The target is an ImmA/IrrE family metallo-endopeptidase from Enterococcus.

Target sequence: MNDFEALLDEVSSEVPVIESPILAKGYEGLYKDNYIFLEKSLSDVRKKEMLMEEYGHHKTSVGTIINYDTPESRKQEARARRVSLEALVSLDKLVECSFAGLKNKFECAEYLNVSVDTLSDAISHYSAKFGPTYLHKGYLLHFDSDSIMVLKTGK

Starting binder: SIVEKLMELIDVVMRLLEDNGYPEVRIIDFSDNGKETSEESSEERMMKLLAVLERELEEQEEEESQ

The predicted pose of the binder on its target:
């Protein structure tokens, strides 16, 4: 069972997930009427990422999802994206990646079983959220423009 | 306080810069070519981190003095 199939089993216990040809309608994923739709032709890695994002909408929705382009709709998408990025690429996983001997974003993305774009987005998200440095559980993370440095602070 | 935390981190980085052993530092290259981490030494990157922390400390001290 791969990561997508495991996530699908977990999410399906809470909300129905339908794999269908929604790309023709301009979507890779969609959360509507308490259903999650995923584009059938996506890779399993990409399906995992889209499933996490649509599940983020389910978890953060307290009312009707706004389906047209408004400031409120863009805020909903951004919130769901941030929640999904942190779930897909946690700070614990970044530390693990750093000390697994991985040298670049391609190796880290493969190790974490996410797309390189998702990993880059997560790093940008954390840099914007925390600034150039952040202390996480005895590790100092420094977000440079082209690299991450992880420093074990003395334990 | 934020100032005390920044001073602690600066002390940690300075202590590690003084050590000649293998550091507890890891660097992952996120550039599009995927090649640059081996070219810049850990010491050079730690010096850059120290500069960032010192600048943050100066900014925080200016805010608290108001």
């Amino acid at each position: 069972m791969n990561d997508f199939e495991a996530l699908l089993d977990e999410v399906s216990s809470e909300v129905p997930v339908i794999e269908s040809p929604i790309l023709a309608k301009g979507y890779e994923g969609l959360y509507k009427d308490n259903y999650i739709f995923l584009e059938k032709s996506l890779s399993d890695v990409r399906k995992k990422e889209m499933l996490m994002e649509e599940y983020g909408h389910h978890k953060t929705s307290v009312g009707t999802i706004i389906n047209y382009d408004t400031p409120e709709s863009r805020k909903q998408e951004a919130r769901a994206r941030r929640v999904s990025l942190e779930a897909l690429v946690s700070l614990d996983k970044l530390v693990e990646c750093s000390f697994a001997g991985l040298k670049n974003k391609f190796e880290c993305a493969e190790y974490l079983n996410v797309s390189v774009d998702t990993l880059s987005d997560a790093i940008s998200h954390y840099s914007a959220k925390f600034g150039p440095t952040y202390l996480h559980k005895g590790y100092l993370l420094h977000f440079d423009s082209d690299s991450i440095m992880v420093l074990k602070t003395g334990k | 306080s934020i100032v005390e935390k920044l001073m602690e981190l600066i002390d940690v980085v300075m202590r590690l810069l003084e050590d000649n052993g293998y550091p507890e530092v890891r660097i992952i290259d996120f550039s599009d070519n995927g090649k640059e981490t081996s070219e810049e030494s850990s010491e050079e990157r730690m010096m850059k981190l120290l500069a960032v922390l010192e600048r943050e400390l100066e900014e925080q001290e200016e805010e608290e003095s108001q």

All structures and outcomes here come from comparing computed predictions, not from measurements.

## Step 1: Strand, loop and second helix

We look at I28Q/D29H/G34S/R45Y, and the predicted call is reduced binding. In the starting binder, I28 and D29 on the strand make backbone hydrogen bonds to target I148, K103 and K105, loop residue G34 grazes target N104, and R45 hydrogen-bonds to target S147. The variant has no reliable placement, so the cause stays open.

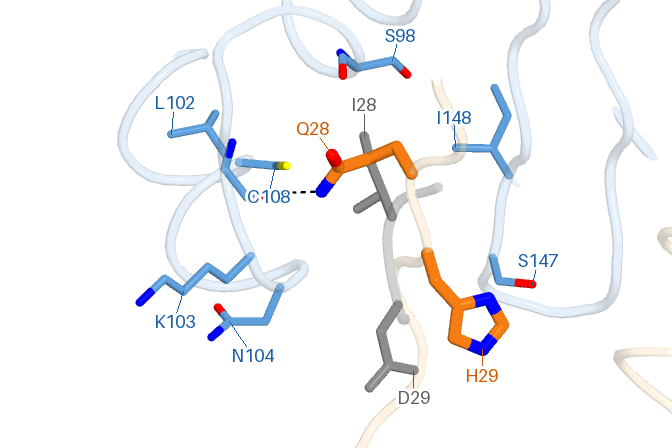
I28Q/D29H, with old side chains in gray, new ones in orange, and target residues including N104, C108 and I148 in blue. Only one of the repeated predictions is pictured each time, with dashes for its possible hydrogen bonds; some don't hold up in repeat predictions, and the text doesn't count them.

## Step 2: A shorter side chain at 49

L49A probably leaves the binder holding the target less tightly, by prediction. L49, on the second helix, rests against target L140, H142 and M149. The new pose is uncertain, but alanine plausibly covers too little of this largely nonpolar patch.

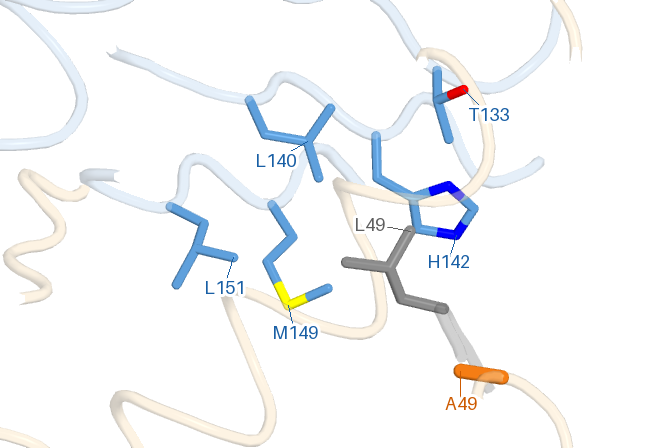
L49A, overlaid on the earlier pose, near target L140, H142 and M149.

## Step 3: Two glutamates

For E24K/E56I, predicted binding is lower. Binder E24 pairs its loop backbone with target K152, and E56 hydrogen-bonds to target T133. Lysine could repel K152, and isoleucine's side chain cannot hydrogen-bond, though no dependable pose supports either explanation.

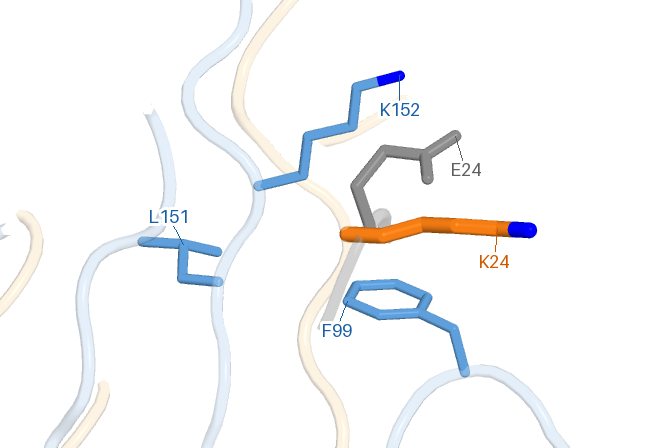
E24K beside target F99, L151 and K152.

## Step 4: Aromatics and an amide

V13W/I28Y/D29Q/D32W makes for a weaker predicted binder. It alters the strand, enlarges V13 where the first helix brushes target L151, and removes the charge behind D32's salt bridge to target K105. With the placement unresolved, these effects cannot be separated.

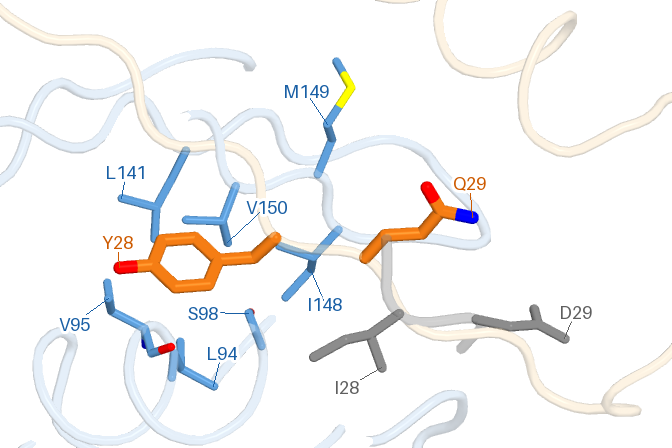
I28Y/D29Q, overlaid on the earlier pose, with target S98, I148 and V150.

## Step 5: Nonpolar sites on both helices

We try V12D/L16Y/L49M, and modelled binding drops. Binder V12 and L16 lie by target L151, while L49 covers the patch around target M149. A charge or a bulky ring may suit this greasy surface poorly, but the pose is too uncertain to tell.

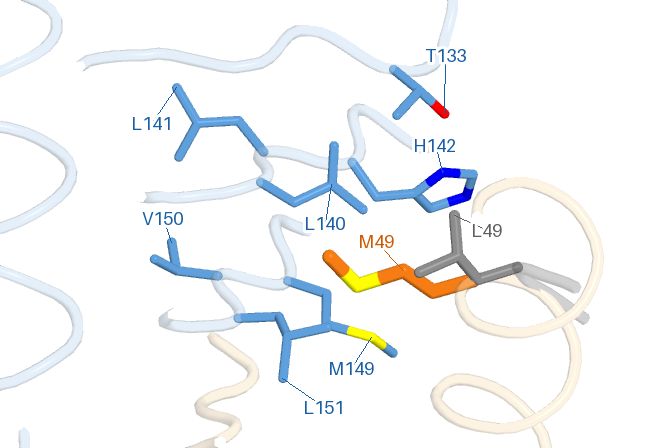
L49M with target L140, H142 and M149.

## Step 6: Rings on the helices

The predicted call on L9W/L49F/E56W is reduced binding. Large rings replace binder L9 and L49, both near target L140, and E56, the partner of target T133. Crowding is possible, although the variant settles into no trustworthy pose.

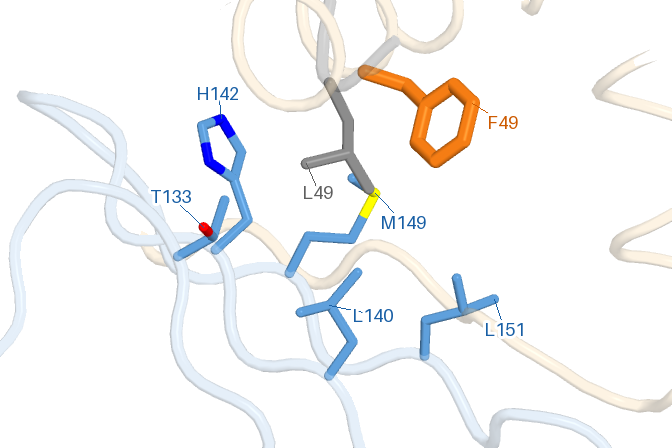
L49F, overlaid on the earlier pose, near target L140, H142 and M149.

## Step 7: Along the strand and its flanks

E24F/R26G/F30Y is expected to leave the binder attached less tightly. Originally, binder E24 meets target K152, R26 lies against target S98 and F99, and F30 nestles among target L119, I123 and I148. Glycine may loosen the strand, and tyrosine's hydroxyl may be awkward to bury, but the new contacts are unknown.

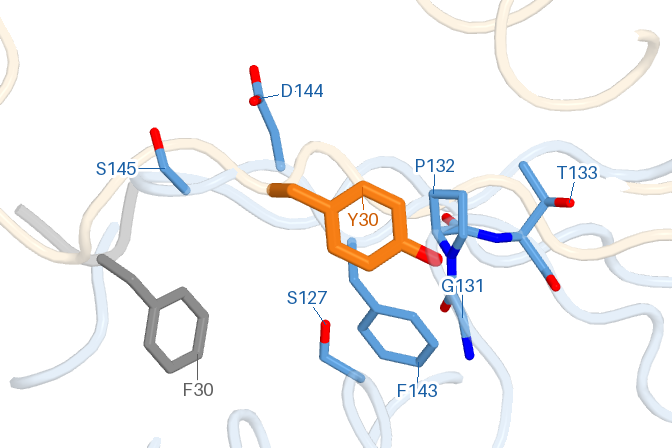
F30Y, overlaid on the earlier pose, with target P132, F143 and D144.

## Step 8: Acid to amide at 56

For E56Q, predicted binding is higher, making this the current lead. The glutamate's hydrogen bond to target T133 gives way to a faint contact with target P132. Those contacts do not explain the gain, though shedding a charge at the interface might help.

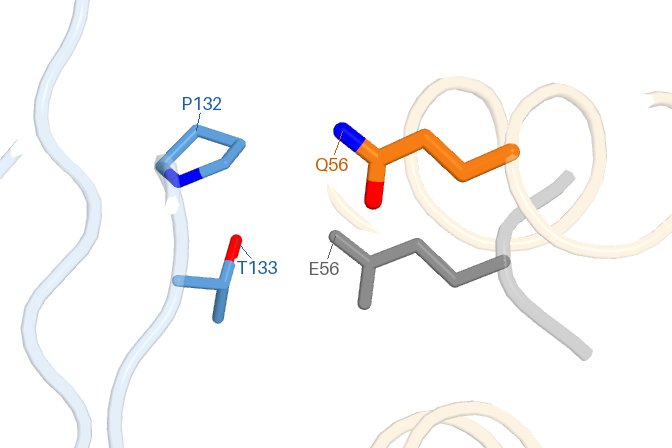
E56Q beside target P132 and T133.

## Step 9: Across the fold

R15A/V25A/F30M/V52T yields a stronger predicted binder, and all four replacements carry forward. R15A removes a positive charge near target K155. In the loop, M30 keeps F30's contacts with target I123 and I148, loses target L119, and adds target S147 and a backbone hydrogen bond to target K105.

Binder A25 still meets target M149 and L151, while T52 makes no lasting contact. Less repulsion and methionine's flexibility are both plausible contributors, but neither is tested alone.

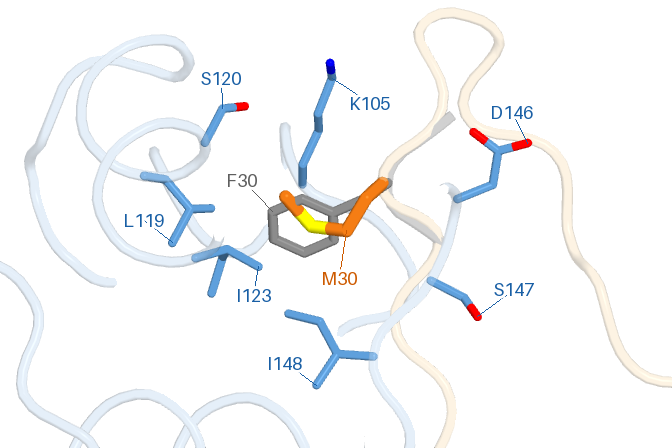
F30M among target K105, I123, D146 and I148.

## Step 10: Conservative swaps

With E24D/I27V/S42T, modelled binding rises, giving a new lead. Binder E24 only skims target V150 and L151 in the previous lead, whereas D24 restores the backbone pairing with target K152. V27 meets target M149 as isoleucine did, and position 42 stays off the interface. Binder K5 and L9 also gain contact with target L135, so the benefit may involve a broader adjustment.

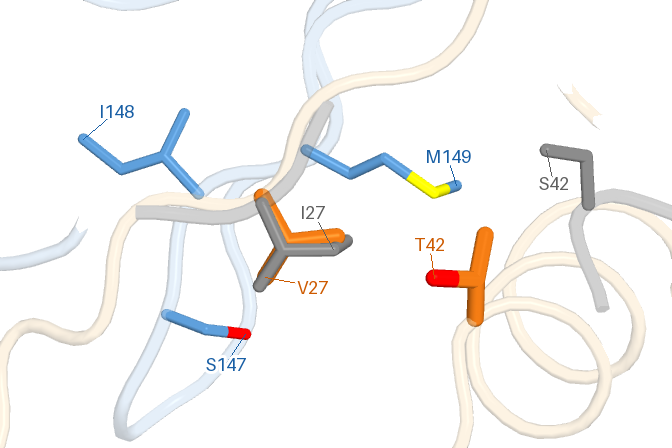
I27V/S42T with target S147, I148 and M149.

## Step 11: The strand and outlying sites

We look at K5F/I28L/D29E/Q56A, and the predicted call is sharply reduced binding. In the current lead, K5 touches target L135, I28 and D29 pair with the target backbone, and Q56 now hydrogen-bonds to target T133. Alanine forfeits that side-chain bond and the strand may fit differently, but the variant cannot be placed reliably.

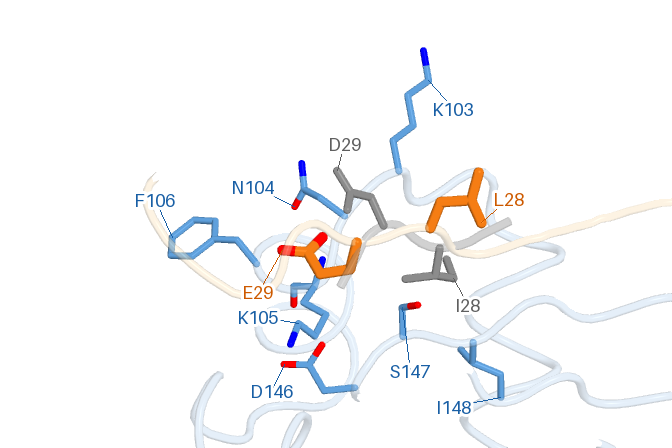
I28L/D29E with target K103, N104, K105 and I148.

## Step 12: First helix and following loop

K5M/L16I/D24V probably leaves the binder gripping far less tightly, according to the prediction. The original residues contact target L135, L151 and K152, respectively. Isoleucine and valine branch close to the backbone and might strain the helix or loop, an inference with no firm pose behind it.

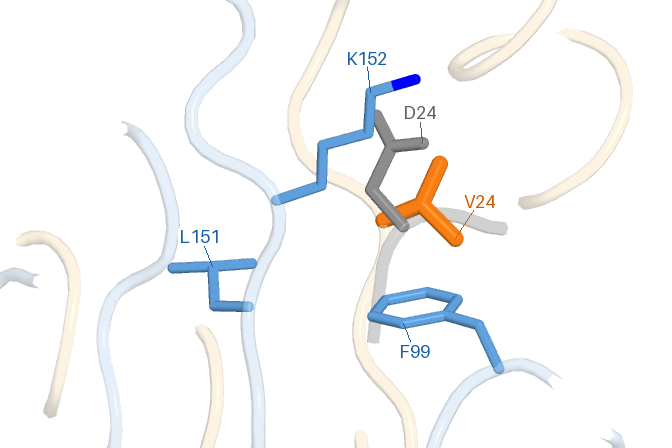
D24V near target F99, L151 and K152.

## Step 13: One face of the strand

For D24M/R26Y/I28L, computed binding is much lower. All three positions keep their backbone bonds. However, Y26 loses target F99 while hydrogen-bonding to the backbone of target L102, and L28 shifts from target S98 toward K105 and I148. Binder D29 also loses its bond to target K103, suggesting that the new shapes disturb the strand's seating.

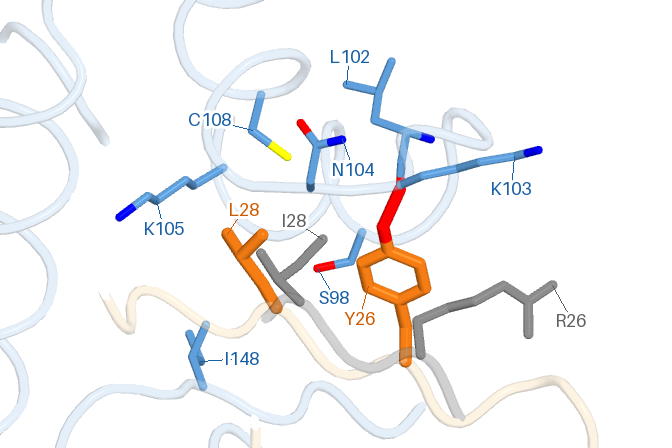
R26Y/I28L among target S98, L102, N104 and C108.

## Step 14: A hydroxyl at 12

V12T leaves a roughly equal predicted binder, and the current lead keeps valine. Threonine retains contact with target T153 but loses target K155, which suggests that the latter contact matters little.

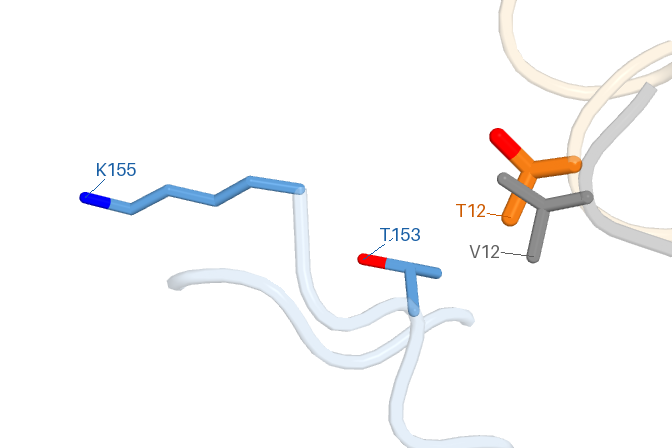
V12T beside target T153 and K155.

## Step 15: Branched residues and a proline

We try A25T/I28V/T37P/M46V, and modelled binding falls. T25 gains contact with target M149, V28 keeps isoleucine's partners, P37 loses a glancing contact with target D146, and V46 trades target M149 for L151. The binder's first helix also loses target L135, which may contribute, but no single cause stands out.

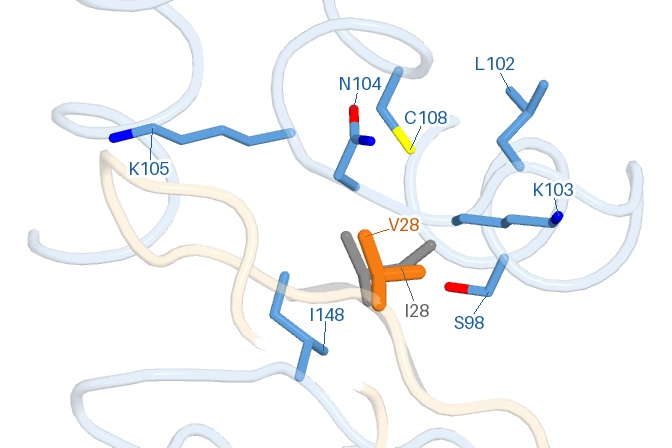
I28V near target S98, N104 and C108.

## Step 16: A polar residue at 9

The predicted call on L9T is reduced binding. Leucine leans on target L135, whereas threonine meets target T133 and L140. Binder E8 takes up contact with L135 as K5 loses it, so the larger nonpolar side chain probably helps position the first helix.

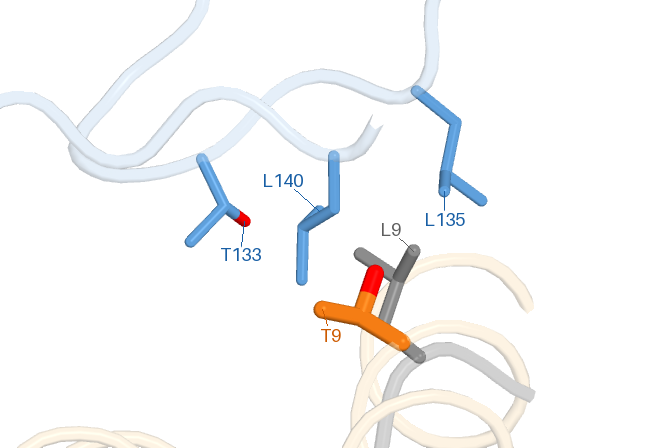
L9T, with the old binder overlaid on the new pose, near target T133, L135 and L140.

## Step 17: Positions 5 and 25

K5Y/A25V is expected to leave the binder holding on more tightly, and becomes the current lead. Y5 keeps the contact with target L135. Restored V25 sits against target M149 and L151, where alanine had come to make only light contact, and binder R45 and L49 also gain contact there. Fuller nonpolar packing is a likely reason, though either replacement could be responsible.

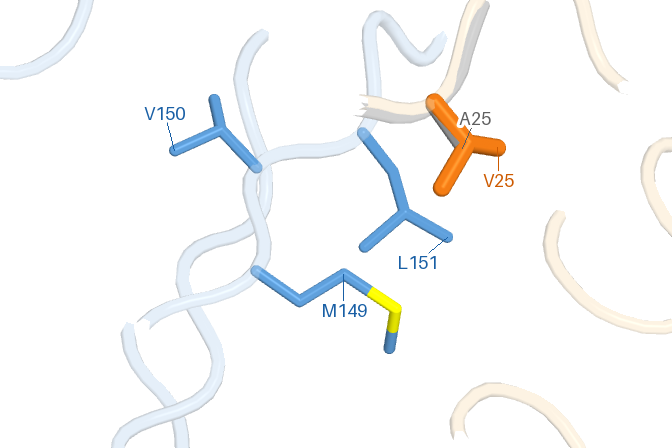
A25V against target M149, V150 and L151.

## Step 18: Positions 30 and 49

For M30F/L49V, predicted binding is far lower. F30 regains target L119 but loses the backbone hydrogen bond to target K105. V49 keeps target H142 and M149 while giving up T133, L140 and L151. That shrinking footprint echoes the L49A result, although phenylalanine may share the blame.

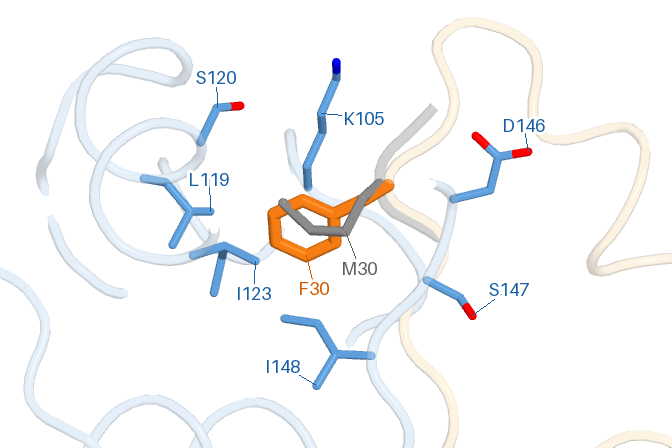
M30F among target K105, L119, I123 and I148.

## Step 19: Strand and second helix

R26K/I28T/K48E/L49M leaves a weaker predicted binder. K26 preserves arginine's contacts, but T28 loses target S98, K103 and C108, and M49 loses target T133. K48E turns a salt bridge with target D144 into a meeting of like charges. Repulsion and thinner packing could both contribute.

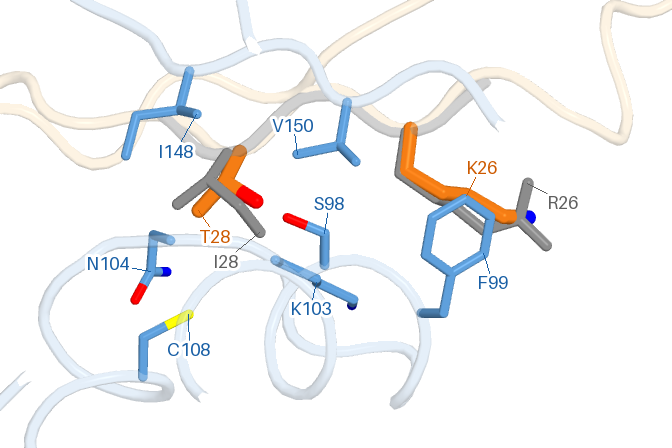
R26K/I28T with target S98, F99, N104 and C108.

## What this target wants

The best design comes from step 17 and carries K5Y/R15A/E24D/I27V/F30M/S42T/V52T/E56Q. It has a confidently modelled interface and far better predicted binding than the start.

Final binder: SIVEYLMELIDVVMALLEDNGYPDVRVIDMSDNGKETSEESTEERMMKLLATLERQLEEQEEEESQ

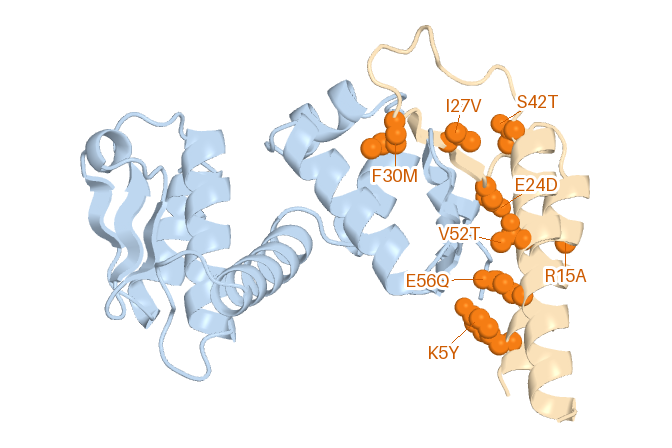
The final complex, with the target in pale blue, the binder in pale orange, and side chains that differ from the start as orange spheres.

The predictions favor an extended segment, binder positions 24 to 30, whose backbone pairs with target K152, V150, I148, D146, K103 and K105. Its preferred side chains are aspartate at 24 and 29, valine at 25 and 27 against target M149, arginine at 26, isoleucine at 28, and flexible, nonpolar methionine at 30. These preferences come from grouped replacements, so each is tentative.

On the helices, single replacements support leucine at 9 beside target L135, leucine at 49 over target L140, H142 and M149, and neutral glutamine at 56. Position 12 accepts valine or threonine. The favored design also sets Y5 against target L135, and pairs D32 with target K105 and K48 with target D144.

The predictions argue against shrinking binder L9 or L49 and, less directly, against replacing I28, adding several bulky rings at once, or placing like charges beside target D144 and K155.